User: The target is a class I SAM-dependent methyltransferase from Caballeronia, possibly just one domain of it.

Target sequence: MSWTAGYNNSVAYTTGFYQEQSPTYLNACLVMQRVAPPSIEKFTYCELGFGQGLTSLILAATHPQGDFYACDFNPVHVLAAASIRDEAKLSNLTLPENSFGELAQGKVELPMFDYITMHGIISWISDETRAQIVQFLKRYLKPGGVVQVSYNAMPGLAQVLPLRRSRRGYA

Starting nanobody: QVQLQESGGGLVQAGGSLRLSCAVSGITSDIQVEYWYRQAPGKQRELVAIIFRRGATLYADSAKGRFTISRDNTKNTVYLQMDNLKPEDTAVYYCNAIRGSDFYWGQGTQVTVSS

Predicted complex (target, then binder):
């Protein structure tokens, strides 16, 4: 019982909520690297492979200024998260029911995103799904947008791989 | 700027009940999510229950059917009603609040369930 408020936040990782996926955390990482981050005042955000959806549900609930999308490879996860979203009255979280392949091919209209995040999925998915993720990023990541990839399942050990989409020539 | 204080822990026999309270003070108007987690010695922390301000509750599988999270908005207090307690529920229980991108939690309250 030696805890104090604000002292340790690693619990979120063991609950399926990953703080390193938050816009504020990502922007702090970019500022530390002297890169201009997306605006936090109004933004679009997409999580790929959301599992139970806890990260997207919490982020949408705590960031009403954000327009959130979450896509998963398992349609059962999509339906379960949608039920929770509706009960929590979250109007800023869209959970497409389309297959990820359909989304990657542009068969559904999605906005361009300031943030695209994925946690713990890249190391266990097929080469086909990895190719679909690359296609999705090329189609939907805004110029200057941020990609975060985490391959660690261990709490508190996540890498942020901020990738800014290149613009026509140096922008 | 947000403070959380847990209470209601203690020693209880297996099969018994406890009600944990989490008094939330400070700048509370923008808190959107509160939850309880627990940590037993030598184990990682685990989520127990979550409540969203505008509705919805979620429970860990180990808590479903036995635990109930609730909030009293007039008292700014979050509760965890724990019924049919088992020795495996022995842990320090922490209340947490999320305000935008800020996370707050208290000092925890010990729950010990004896067989």
């Amino acid at each position: 019982m030696s805890w104090t408020a604000g002292y340790n936040n690693s619990v979120a990782y063991t609950t399926g909520f990953y703080q390193e996926q938050s816009p504020t955390y990502l922007n702090a990482c970019l500022v530390m690297q002297r890169v201009a981050p997306p605006s936090i005042e109004k933004f679009t955000y997409c999580e790929l492979g959301f599992g139970q959806g806890l990260t997207s549900l919490i982020l949408a609930a705590t960031h009403p200024q954000g327009d959130f999308y979450a896509c998963d490879f398992n349609p059962v996860h999509v339906l379960a998260a949608a039920s929770i979203r509706d009960e929590a009255k979250l109007s800023n979280l869209t959970l497409p029911e389309n297959s990820f392949g359909e989304l990657a091919q542009g068969k559904v209209e999605l906005p361009m995103f300031d943030y695209i995040t994925m946690h713990g999925i890249i190391s266990w998915i097929s080469d086909e799904t990895r190719a679909q993720i690359v296609q999705f990023l090329k189609r939907y990541l805004k110029p200057g947008g941020v990609v975060q990839v985490s391959y660690n399942a261990m709490p508190g050990l996540a890498q942020v791989l901020p990738l800014r989409r290149s613009r026509r020539g140096y922008a | 700027q947000v403070q959380l204080q847990e209470s209601g822990g203690g020693l209880v026999q297996a099969g018994g009940s406890l009600r944990l309270s989490c008094a939330v003070s400070g700048i509370t108007s923008d808190i959107q999510v509160e939850y309880w987690y627990r940590q037993a010695p030598g184990k990682q922390r685990e989520l127990v229950a979550i409540i969203f301000r505008r509705g919805a509750t979620l429970y860990a599988d180990s808590a479903k059917g036995r635990f109930t999270i609730s909030r009293d908005n007039t008292k700014n207090t979050v509760y965890l009603q724990m019924d049919n307690l088992k020795p495996e529920d022995t842990a320090v229980y922490y209340c947490n609040a999320i305000r935008g991108s800020d996370f707050y939690w208290g000092q925890g309250t010990q729950v010990t369930v004896s067989s």

How does this design sit?

Reply: All structures and binding effects here are computed, not measured. Numbering runs sequentially along each chain, without an antibody scheme. The binder's CDR2 lies against the target's helical L54, L57, I58, A61, I84, E87 and A88, and loop residue K89. CDR3 meets target F17, Q19, T24, I58, T62 and H63, with one contact patch each from CDR1 and the framework. Each design is compared with the best so far, the incumbent.

User: Binder I50 in CDR2 rests on target L54, and F103 in CDR3 on target F17 and Q19. What's the likely effect of I to T at position 50 with F to L at position 103?

Reply: A large predicted loss in binding, with no reliable pose. Both substitutions shrink hydrophobic side chains, which may weaken packing, but their effects can't be separated.

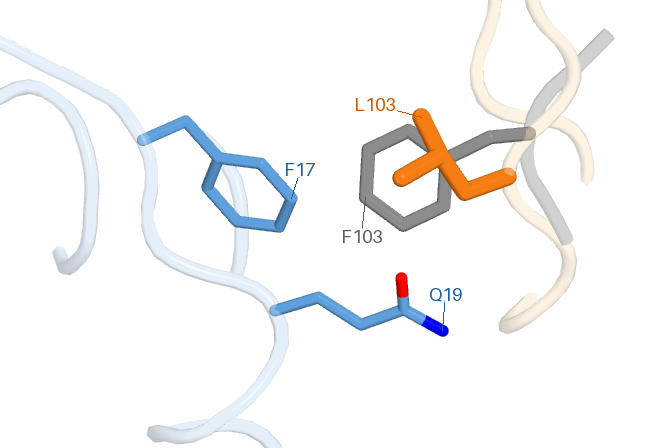
F to L at position 103 near target F17 and Q19, with the old side chain gray, the new orange and target residues blue. These views use one predicted model apiece and draw its polar contacts as dashes; the discussion ignores those that don't recur across predictions.

User: In CDR2, G55 grazes target E87 and A88, and T57 grazes E87. Does G to K at position 55 with T to P at position 57 gain or lose affinity?

Reply: It loses much of its predicted affinity and can't be placed confidently. Such faint contacts explain little; losing glycine or adding proline may distort the loop.

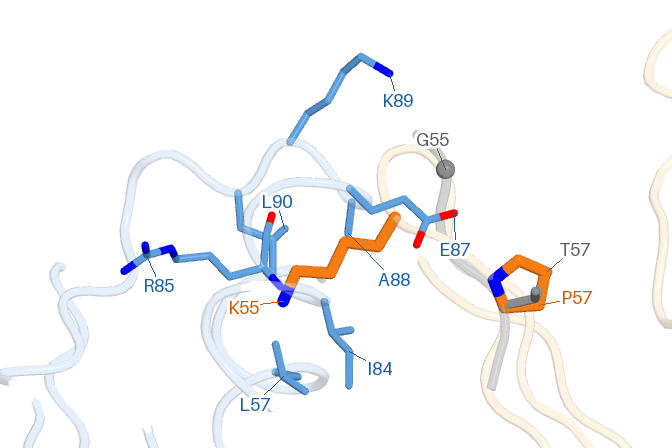
G to K at position 55 and T to P at position 57, overlaid on the earlier pose near target E87 and A88.

User: F52 in CDR2 sits against target L57, I58, A61 and A88. Is F to W at position 52 tolerated?

Reply: No, predicted affinity falls sharply and no clear pose emerges. The larger ring may not fit with the binder's current neighbouring residues.

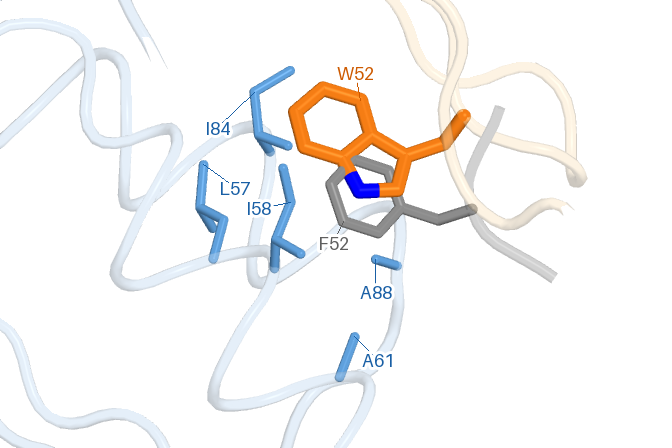
F to W at position 52 beside target L57, I58, A61 and A88.

User: For that same ring, is F to Y at position 52 better, worse or a tie?

Reply: Predicted to be far worse, with no dependable pose. The added hydroxyl may lack a partner in this hydrophobic patch.

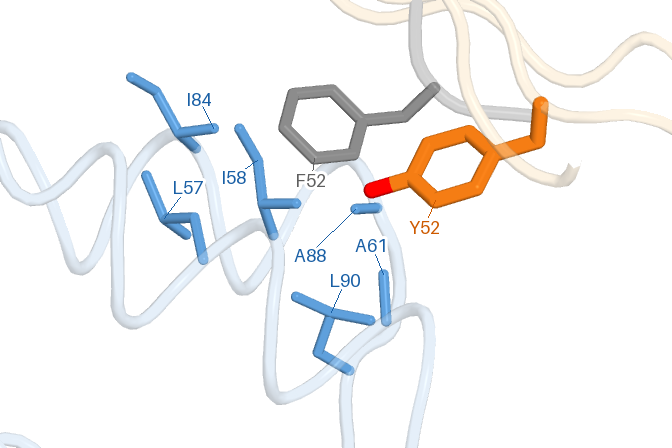
F to Y at position 52 beside target L57, I58, A61 and A88.

User: S101 in CDR3 hydrogen-bonds to target T24 and H63. Would S to T at position 101 be preferred over the incumbent?

Reply: No, the incumbent is expected to bind far better, and the variant's placement is uncertain. Threonine keeps the hydroxyl, but its methyl may crowd this polar site.

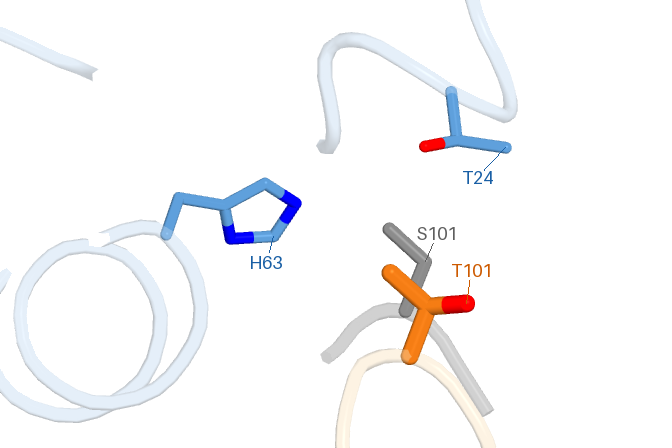
S to T at position 101 with target T24 and H63.

User: Q32 in CDR1 leans on target A61 and T62. What should Q to L at position 32 do?

Reply: Likely weaken binding greatly. Leucine only brushes those residues, the binder shifts, and its R54 loses a backbone hydrogen bond with target K89. Glutamine's longer reach may matter here.

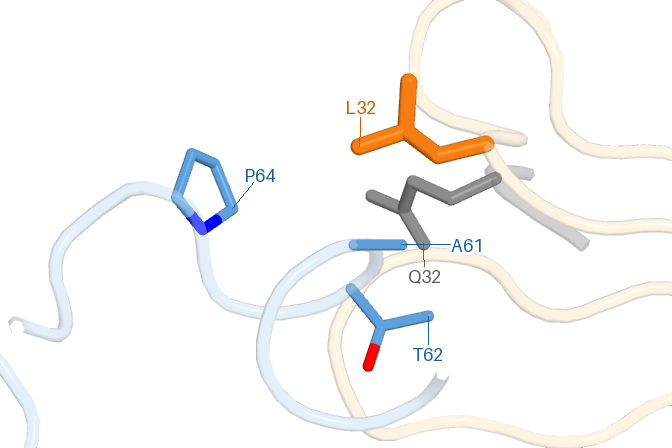
Q to L at position 32 near target A61, T62 and P64.

User: Back at F52, on the target's L57 and I58 patch, does F to G at position 52 raise or lower affinity?

Reply: It lowers predicted affinity steeply, leaving no convincing pose. Removing the ring probably leaves the patch uncovered.

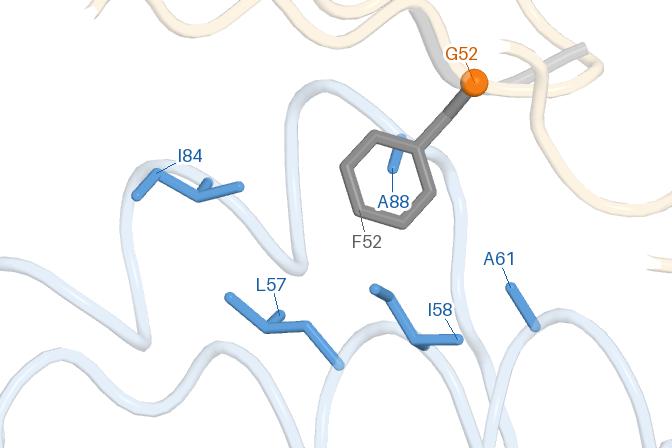
F to G at position 52, overlaid on the earlier pose near target L57, I58 and A88.

User: L58 in CDR2 contacts target I84. Is L to W at position 58 tolerated?

Reply: Yes, and predicted affinity improves, making this the incumbent. Tryptophan spans target L54 and I84. The pose shifts, bringing binder V33, Y35 and F52 onto target I58, F17 and I84 respectively. Broader hydrophobic packing seems to outweigh losing the hydrogen bond between binder R54 and target K89.

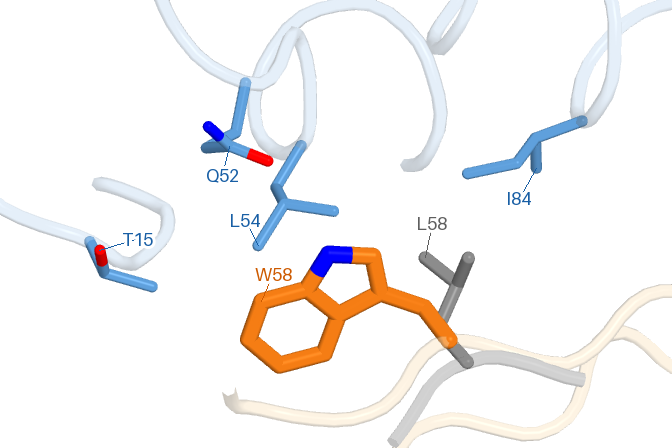
L to W at position 58 with target Q52, L54 and I84.

User: Binder I50 still rests on target L54, while G55 skims target E87. How would you tag I to M at position 50 with G to Q at position 55?

Reply: Much worse in prediction, with no settled pose. The site may need isoleucine's shape, or the loop may need glycine; the pair can't tell us which.

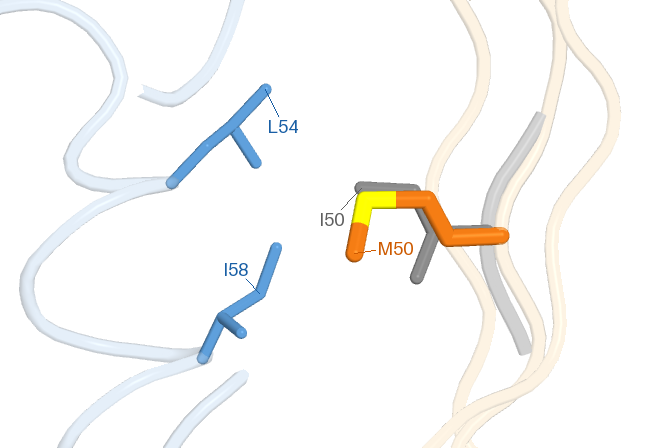
I to M at position 50, overlaid on the earlier pose near target L54 and I58.

User: R54 in CDR2 lies against target K89, and both are positively charged. Would R to M at position 54 beat the incumbent?

Reply: Yes, it is predicted to bind better and takes over. Methionine contacts target A88 and K89, probably relieving repulsion while keeping a long side chain for packing. Binder W58 gains a hydrogen bond to target Q52, though binder Y35 and I98 leave target F17.

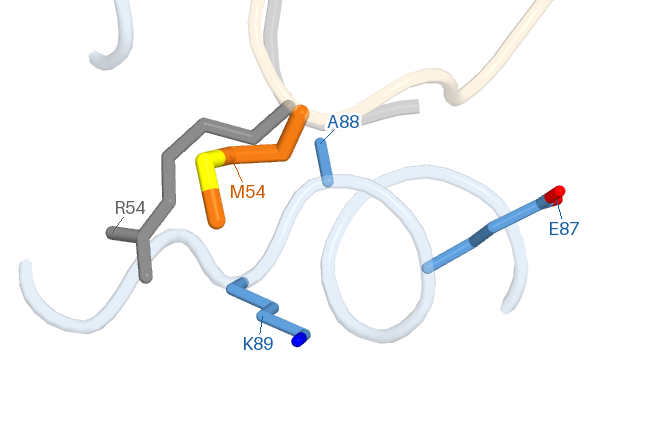
R to M at position 54 beside target E87, A88 and K89.

User: W58 now bonds to target Q52 and covers L54 and I84. What's the likely effect of W to A at position 58?

Reply: A large loss in modelled binding. Alanine loses the bond and scarcely reaches L54 or I84. The pose shifts: binder I50 trades target L54 for I58, and binder V33 meets target T62. With leucine also trailing tryptophan, the large ring looks like an anchor.

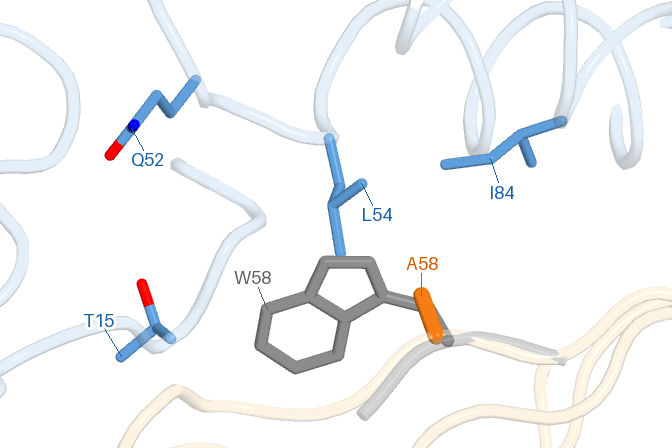
W to A at position 58 near target Q52, L54 and I84.

User: Binder F52 touches target L57, I58, A61, I84 and A88; I98 in CDR3 touches target T62. Does F to W at position 52 with I to T at position 98 gain or lose affinity?

Reply: It loses heavily in prediction, with no trustworthy pose. Crowding at 52 or reduced hydrophobic packing at 98 could be responsible.

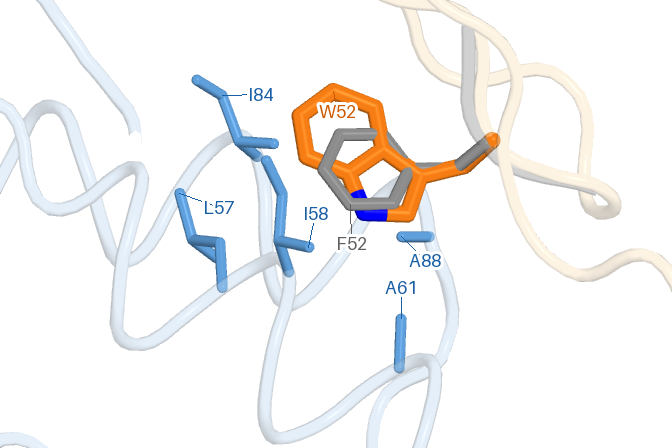
F to W at position 52, overlaid on the earlier pose near target L57, I58 and I84.

User: Y35 in CDR1 has no steady target contact, and F52 holds the same patch. Is Y to I at position 35 with F to W at position 52 tolerated?

Reply: Yes, predicted affinity even rises, and this becomes the incumbent. W52 hydrogen-bonds to the backbone of target L57 and presses on L57, I58, I84 and A88. Binder I35 just grazes target I58, and framework L47 gains contact with target G16. The smaller residue at 35 may make room for tryptophan, but neither substitution appears alone on this background, so the gain belongs to the pair.

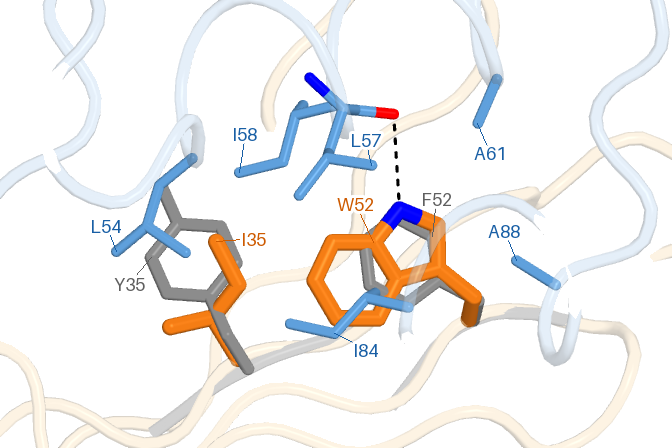
Y to I at position 35 and F to W at position 52, with target L57, I58, I84 and A88.

User: Binder I98 still touches target T62. Is I to Q at position 98 better, worse or a tie?

Reply: Far worse by prediction, with no credible pose. The site probably prefers a nonpolar side chain, which also fits the threonine design.

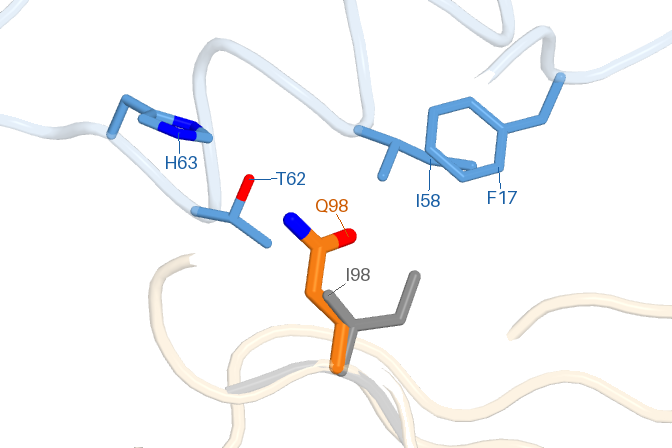
I to Q at position 98, overlaid on the earlier pose near target I58 and T62.

User: Binder F103 lies on target F17 and Q19. Would F to Y at position 103 be preferred?

Reply: No, the two are expected to bind about equally, so the incumbent stays. Tyrosine keeps both contacts, suggesting that the ring does the work and the hydroxyl adds little.

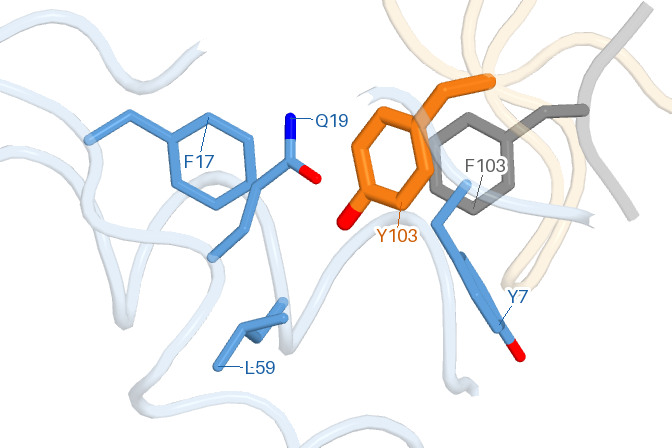
F to Y at position 103 beside target F17 and Q19.

User: A56 in CDR2 sits on target E87 and A88, and G100 in CDR3 lightly touches target T62 and H63. What should A to T at position 56 with G to T at position 100 do?

Reply: Likely cost a great deal of binding. Binder T56 hydrogen-bonds to the backbone of target E87 and A88, and T100 to that of T62, but binder W58 loses target I84. Disturbing that anchor may outweigh the new bonds, though the contacts don't fully explain so large a drop.

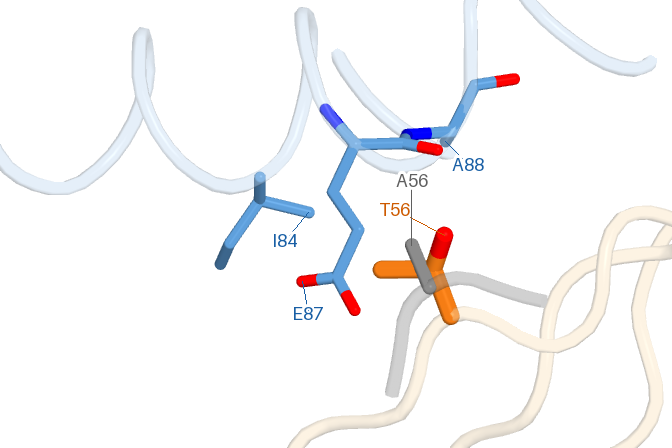
A to T at position 56 near target I84, E87 and A88.

User: Which design is best overall?

Reply: The one carrying Y to I at position 35, F to W at position 52, R to M at position 54 and L to W at position 58. It has a confidently modelled interface and is predicted to bind far better than the start.

Its sequence: QVQLQESGGGLVQAGGSLRLSCAVSGITSDIQVEIWYRQAPGKQRELVAIIWRMGATWYADSAKGRFTISRDNTKNTVYLQMDNLKPEDTAVYYCNAIRGSDFYWGQGTQVTVSS

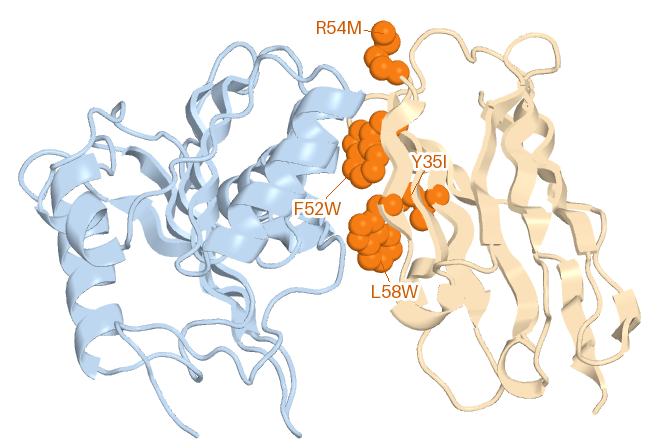
The final complex, with the target pale blue, the binder pale orange and side chains that differ from the start as orange spheres.

User: What does this target want from a binder?

Reply: The predictions favor large aromatics in CDR2 over the target's hydrophobic helical surface: W58 across target L54 and I84, bonding to Q52, and W52 on target L57, I58 and A88, though only when accompanied by I35. Beside target K89, they favor uncharged methionine over arginine at binder position 54.

They also favor keeping the binder's Q32 against target A61 and T62, nonpolar I98 on T62, small S101 bonding to T24 and H63, and F or Y at 103 on F17 and Q19. Avoid stripping the rings from 52 or 58, or making 98 polar. Binder I50, G55, A56, T57 and G100 seem safest left alone, although the evidence for them comes only from paired substitutions.